Side-chain requirements of a minibinder against a plasmid stabilization system protein

The target is a plasmid stabilization system protein from Gammaproteobacteria: MNYEFHPAAEAEFLESVGFYDSRVRGLGAAFIAEFERTIELIAQSPGQRPLECAPDIRRAPMHRFPFSLLYRERRAVIQILAVAHDRRRPQYWLGRV

The starting design is a 72-residue minibinder: SERVRRLREEFHREVRTLPPDDQRIFRGLYRRNMAYAAEFGGEEEDEPSASQLEFLLGLVAELERQLRAAAQ

A model of the two together, with the target as the first chain:
């Protein structure tokens, strides 16, 4: 199953990669790898996780970094709505639907 | 497990030697890695925790190498 970013989520992803890479060589690459692992888990069972927001928005945590992916499935494509740091306000991404 | 305990102690020992901003980052990663298994993980918690700690220690070691190189 393929995925795509909402533009604001892509910006969040790239900003996070840059932040970690600026601190430790290889840390940005580790963030990318964990993002891809999380996507793979979502793709295996896109409807398995509980709804975060009705009717179709779900949340998947990233294992090794304090982020979660907010996503929905549209026409067999996973749309990433947010790459959300744990300290962000709940549901700040609602304007992206 | 004894392996997880040793890795955890090593992680905290190594992190204390880093600059304050880096200590903050690694402690945040540590908390996330430990909390993930409690909230979302499976039954083999000791083994996932050891793998998580080894991941973190590898990153700390890379930062230590960078800091030593910058001091040359």
């Amino acid at each position: 199953m393929n995925y795509e970013f909402h533009p604001a989520a892509e910006a969040e992803f790239l900003e996070s990669v840059g932040f970690y890479d600026s601190r430790v060589r290889g840390l940005g690459a580790a963030f990318i790898a964990e993002f891809e692992r999380t996507i793979e888990l979502i793709a295996q069972s896109p409807g398995q996780r509980p709804l975060e927001c009705a009717p179709d928005i779900r949340r998947a945590p990233m294992h090794r970094f304090p982020f979660s992916l907010l996503y929905r499935e549209r026409r067999a494509v996973i749309q990433i709505l947010a790459v959300a740091h744990d300290r962000r306000r709940p549901q700040y991404w609602l304007g992206r639907v | 497990s004894e392996r997880v305990r040793r890795l955890r102690e090593e992680f905290h020992r190594e992190v204390r030697t880093l600059p304050p901003d880096d200590q903050r980052i690694f402690r945040g990663l540590y908390r996330r890695n430990m909390a993930y298994a409690a909230e979302f993980g499976g039954e083999e918690e000791d083994e996932p925790s050891a793998s998580q700690l080894e991941f973190l220690l590898g990153l700390v070691a890379e930062l230590e190498r960078q800091l030593r190189a910058a001091a040359q």

The target site combines hydrophobic residues, including Phe19, Val24, Leu27 and Phe65, with the basic Arg23, Arg25, Arg49 and Arg64. Binder helices 2 and 3 make most of the contacts, many with the target loop from Met62 to Pro66.

All structures and binding effects described here are computed, not measured. Each step mutates the template, meaning the best design so far, and is compared with it.

1. Arg32→His, in helix 2, leaves the ranking about level. Arginine forms a salt bridge with target Asp86 and hydrogen-bonds to the target backbone at Met62, Phe65 and Phe67. Histidine loses the Phe67 bond and reduces the bridge to a hydrogen bond, but adds packing against target Arg64, which may compensate. The template is unchanged.

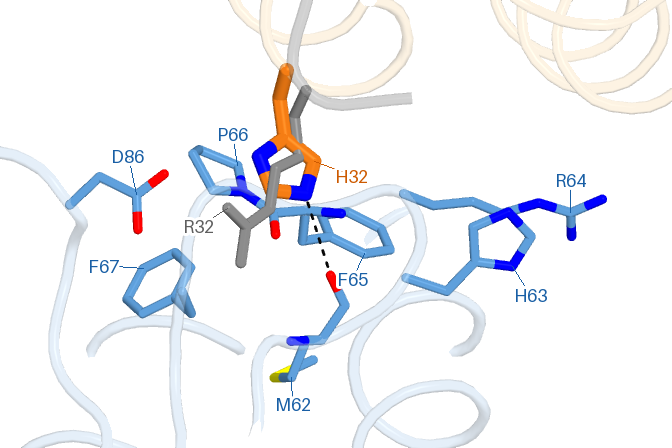
Arg32→His beside target Met62 to Phe67 and Asp86, with the old side chain gray, the new one orange and target residues blue. In every panel, a dashed line is a polar contact in that particular model; a bond that most other predictions lack is treated as absent in the text.

2. Gln52→Asp, in helix 3, increases predicted affinity. Glutamine rests against target His63 and hydrogen-bonds to it. Aspartate keeps the bond and adds a salt bridge to target Arg64, so charge complementarity probably explains the gain. This variant becomes the template.

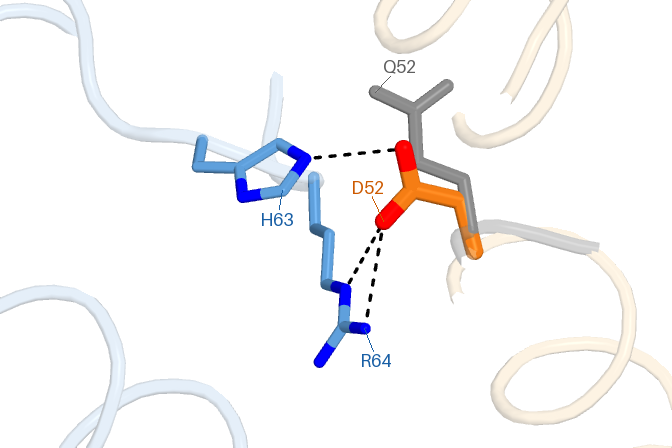
Gln52→Asp with target His63 and Arg64.

3. Ile25→Asp in helix 2, with Glu62→Gln in helix 3, ranks far worse and is discarded. In the template, Ile25 lies against target Phe19 and Arg23, while Glu62 touches target Val24 and pairs with target Arg25. The variant cannot be placed reliably on the target. Charging a hydrophobic contact and neutralizing a salt bridge could each contribute.

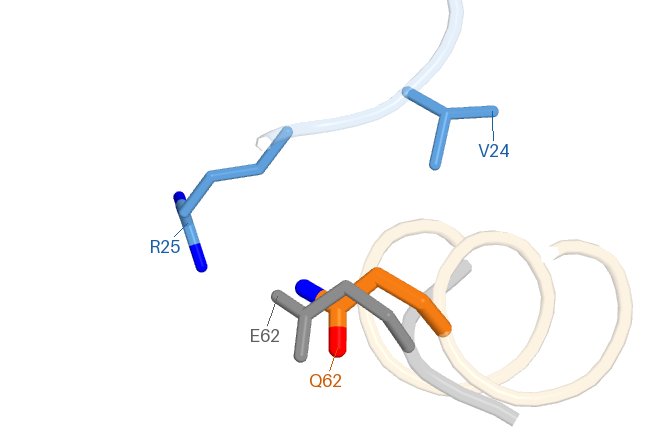
Glu62→Gln with target Val24 and Arg25.

4. With Leu29→Arg, in helix 2, predicted affinity decreases sharply. Leucine packs against target Phe65, whereas the arginine variant has no dependable binding geometry. A long cation probably suits neither this nonpolar contact nor the target's nearby arginines, and leucine stays.

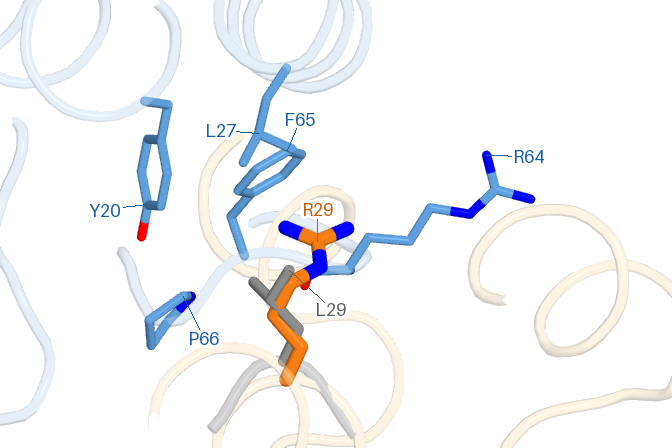
Leu29→Arg, superimposed on the template's pose, with target Tyr20, Leu27, Arg64, Phe65 and Pro66.

5. Phe55→Ile, in helix 3, ranks far worse and is dropped. The phenyl ring spans target Ala30, Arg64 and Phe65, and without it no credible complex emerges. Isoleucine is also hydrophobic, which suggests that size or flatness matters here.

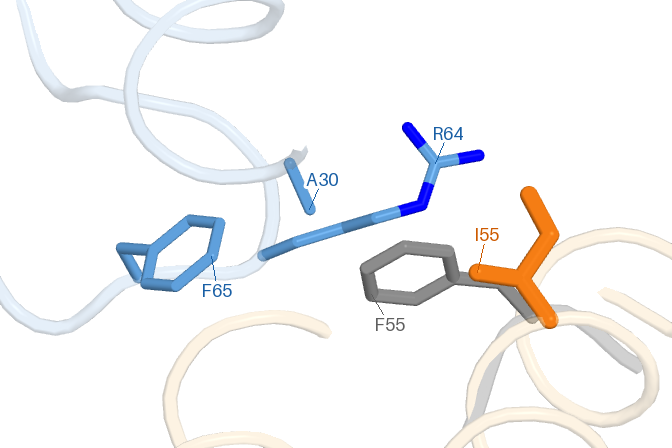
Phe55→Ile with target Ala30, Arg64 and Phe65.

6. Phe55→Glu and Leu63→Trp, both in helix 3, greatly decrease predicted affinity. The pair replaces the ring beside target Phe65 with a charge and enlarges the side chain touching target Val24. The modelled placement is too uncertain to show new contacts, and the two effects cannot be separated. Neither mutation is kept.

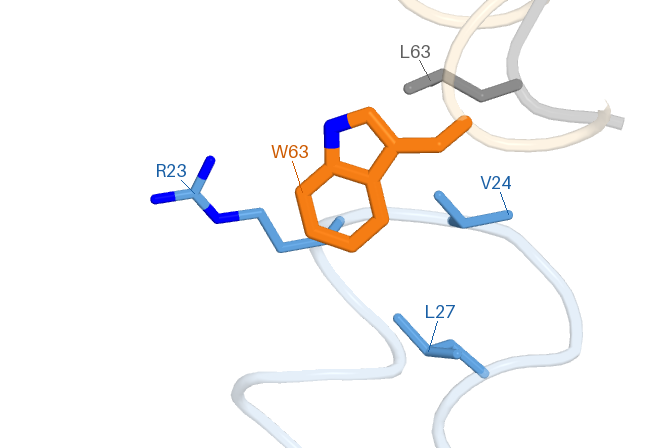
Leu63→Trp with target Arg23, Val24 and Leu27.

7. Phe40→Arg, in the loop after helix 2, makes no appreciable difference to the ranking. Phenylalanine leans on target Pro61, while arginine finds no lasting partner. Binder Glu39 takes up contact with that proline, perhaps offsetting the loss. The template retains Phe40.

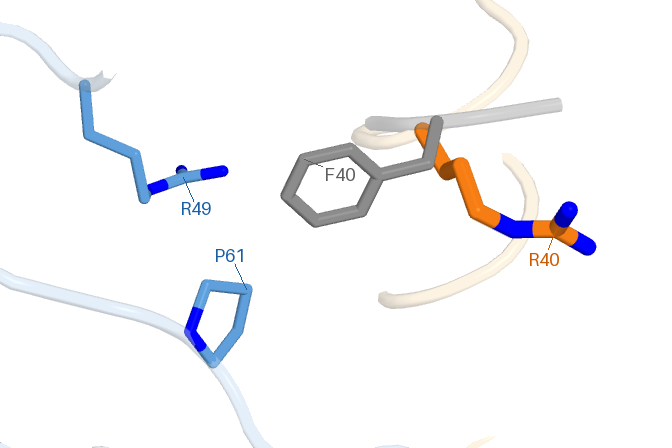
Phe40→Arg with target Arg49 and Pro61.

8. Gln66→Tyr, in helix 3, ranks worse and is set aside. Glutamine lies along target Arg25 and hydrogen-bonds to its backbone. Tyrosine holds no stable contact, and binder Glu62 also stops packing against that arginine. A flexible amide seems to fit better than a bulky ring.

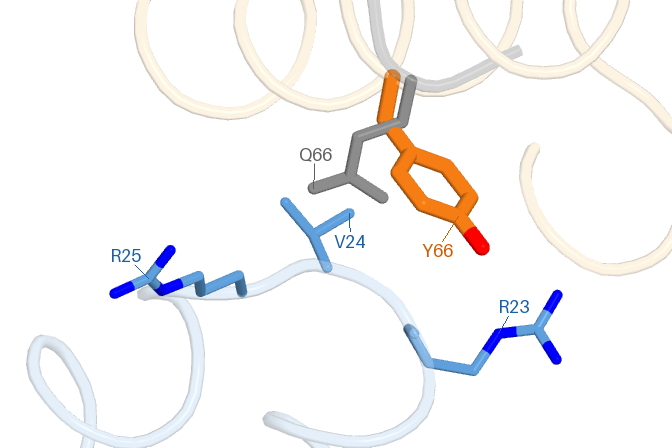
Gln66→Tyr with target Arg23, Val24 and Arg25.

9. After Leu29→Ile, predicted affinity is essentially unchanged. Both isomers touch target Phe65, although binder Gln66 loses its packing against target Arg25. Together with step 4, this suggests that nonpolar character matters more here than exact branching. The template keeps leucine.

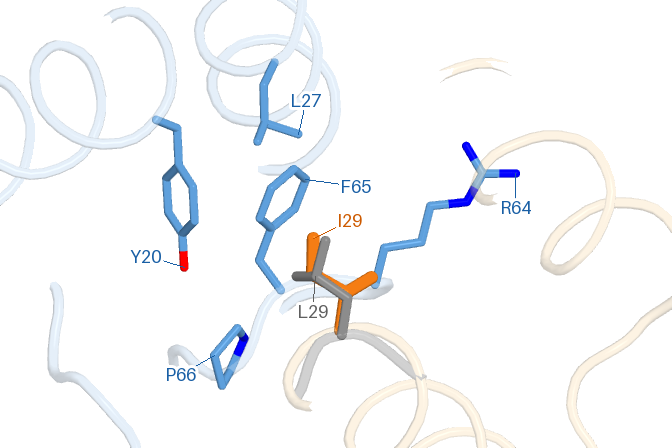
Leu29→Ile with target Tyr20, Leu27, Arg64, Phe65 and Pro66.

10. Arg32→His, combined with Ser51→Glu in helix 3, ranks better, and both enter the template. Histidine makes the same exchange of contacts as in step 1. Glutamate, like serine, only grazes target Arg64, so direct contacts do not explain the gain. Longer-range attraction to the basic site is plausible, but neither mutation is tested alone on this template.

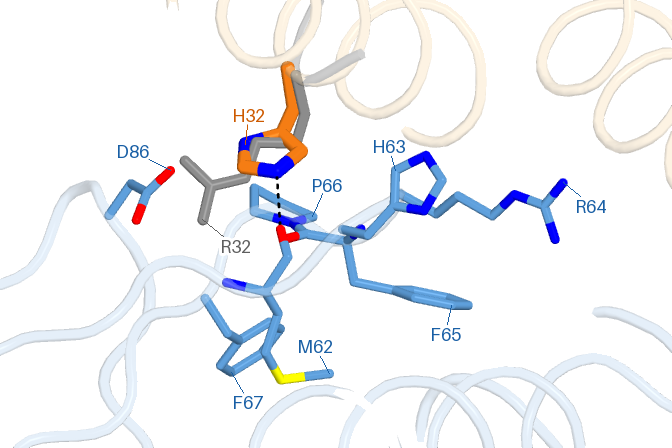
Arg32→His with target Met62 to Phe67 and Asp86.

11. Asn33→Trp, in helix 2, causes a large decrease in predicted affinity and is rejected. Like asparagine, tryptophan touches target Arg64 and hydrogen-bonds to its backbone. Binder His32 gains a bond to the backbone of target His63, but packing is lost between binder Asp52 and that histidine, and between binder Phe55 and target Phe65. The bulky indole may disturb its neighbours' fit.

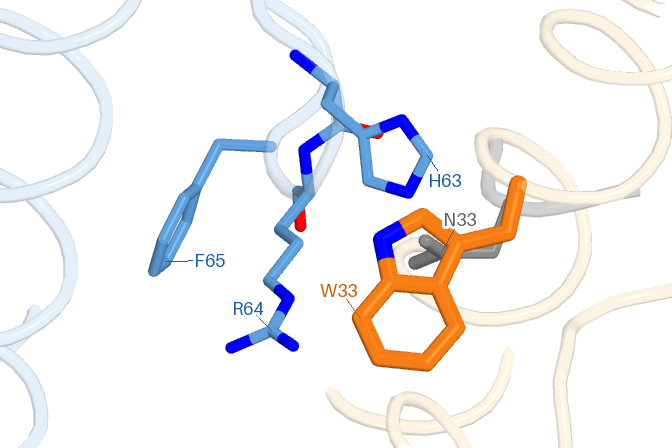
Asn33→Trp with target His63, Arg64 and Phe65.

12. Asp21→Gln in helix 2, together with Gln66→Asp, ranks worse, leaving the template as it is. Gln21 turns a marginal contact with target Arg23 into packing and a hydrogen bond. Asp66 forms a salt bridge with target Arg25 in place of glutamine's packing and backbone bond, and binder Glu62 loses contact with target Val24. These losses may outweigh the gains, though either mutation could be responsible.

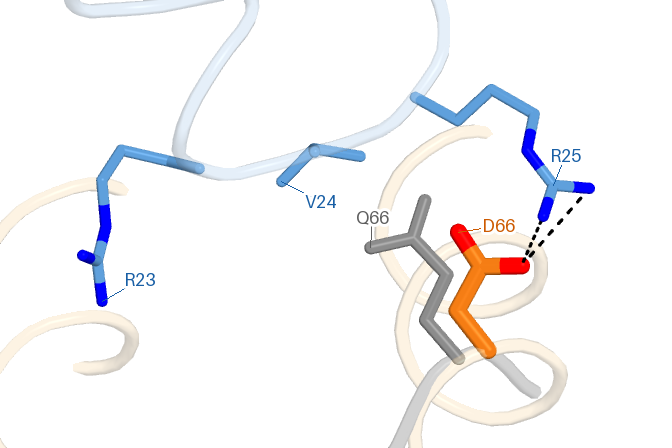
Gln66→Asp with target Arg23, Val24 and Arg25.

13. With Ile25→Phe, predicted affinity increases greatly. The ring keeps isoleucine's contacts with target Phe19 and Arg23 and extends to target Tyr20 and Leu27. Fuller coverage of this largely hydrophobic patch probably accounts for the gain, even though binder His32 loses its hydrogen bond to target Asp86. Phe25 is carried forward.

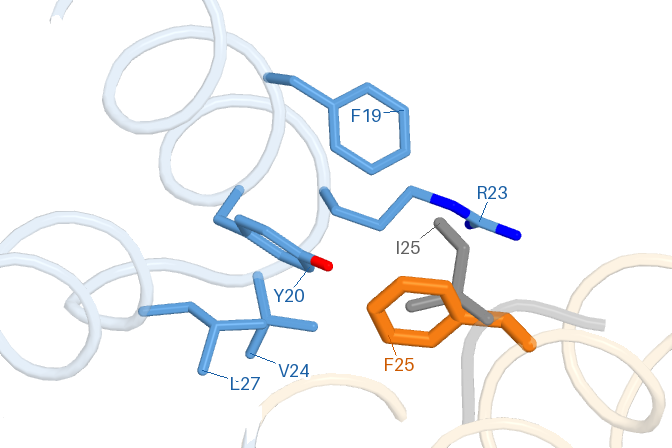
Ile25→Phe with target Phe19, Tyr20, Arg23, Val24 and Leu27.

14. Asp22→Gln in helix 2, paired with Phe55→Asp, ranks worse and is not retained. The salt bridge from Asp22 to target Arg23 becomes a hydrogen bond, while Asp55 touches target Arg64 but no longer Ala30 or Phe65. Target Arg64 also loses its contacts with binder Asn33 and its bridge to binder Asp52. Both reduced packing and lost charge pairing may contribute.

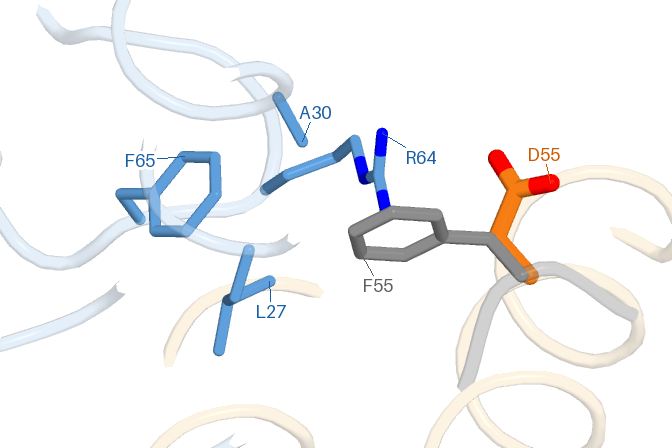
Phe55→Asp with target Leu27, Ala30, Arg64 and Phe65.

15. Leu63→Phe ranks about equal to the template and is not adopted. Leucine now only brushes target Arg23 and Val24. The new ring and binder Phe26 both settle against that valine, but binder Phe55 loses contact with target Phe65, so the changes may cancel.

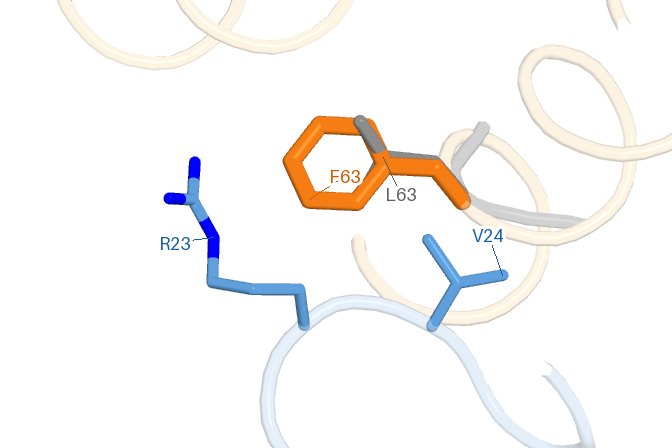
Leu63→Phe with target Arg23 and Val24.

16. Asp52→Ala and Leu59→Met, both in helix 3, decrease predicted affinity and are discarded. Alanine scarcely reaches target His63 and can form neither aspartate's hydrogen bond to it nor the bridge to target Arg64. Methionine preserves leucine's contact with target Leu27, while binder Leu29 and Phe55 gain packing against target Phe65 and Leu27, respectively. The lost polar contacts are a plausible cause, although methionine's effect is not isolated.

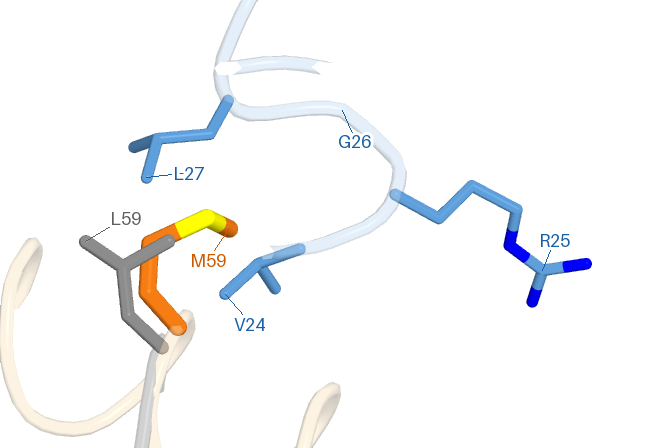
Leu59→Met with target Val24, Arg25, Gly26 and Leu27.

17. Asp52→Ser ranks worse, so aspartate remains. Serine keeps the hydrogen bond to target His63 but loses the packing there and the salt bridge to target Arg64. Binder Arg31 also comes close to the similarly charged target Arg87. As in step 2, the negative charge appears to supply something that a neutral hydrogen bond does not.

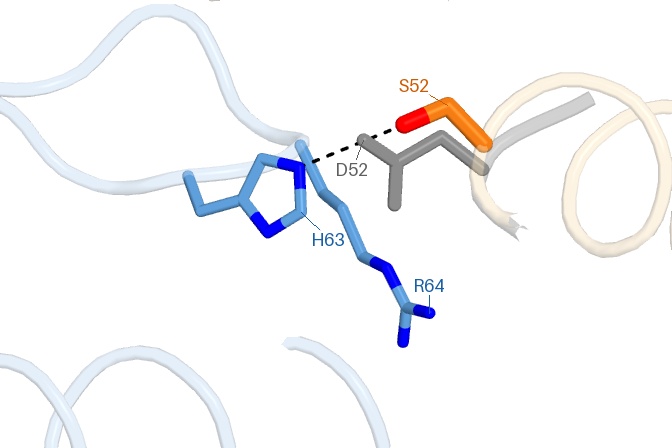
Asp52→Ser with target His63 and Arg64.

The best design, from step 13, carries Ile25→Phe, Arg32→His, Ser51→Glu and Gln52→Asp. It ranks far better than the start, and its interface is predicted with confidence.

Its sequence is: SERVRRLREEFHREVRTLPPDDQRFFRGLYRHNMAYAAEFGGEEEDEPSAEDLEFLLGLVAELERQLRAAAQ

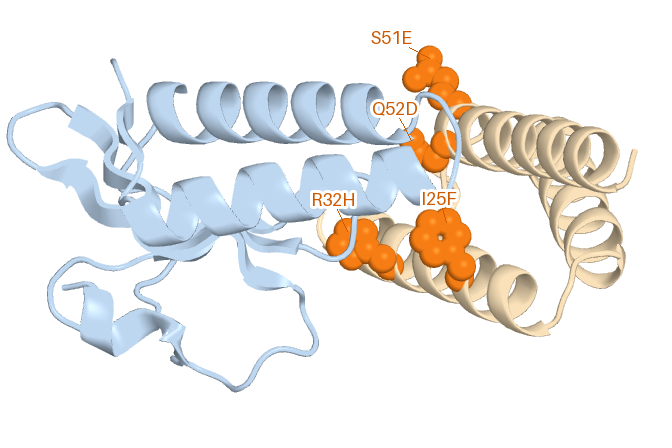
The final complex, with the target pale blue, the binder pale orange and side chains that differ from the start as orange spheres.

Against this target, the predictions favor aromatic rings on the hydrophobic patches: binder Phe25 against target Phe19, Tyr20 and Leu27, and binder Phe55 against target Ala30 and Phe65. They also favor an acid at binder position 52, facing target His63 and Arg64. Binder Asp22, Glu39 and Glu62 likewise pair with target Arg23, Arg49 and Arg25, although their individual contributions are untested, as are those of the packing residues Tyr36 and Leu59.

Modest polar side chains that reach the target backbone are preferred at binder positions 33 and 66, while position 32 accepts histidine or arginine and position 29 leucine or isoleucine. Positions 40 and 63 tolerate the single mutations tried. The predictions disfavor arginine at 29, bulky rings at 33 or 66, neutral residues at 52 and loss of the ring at 55.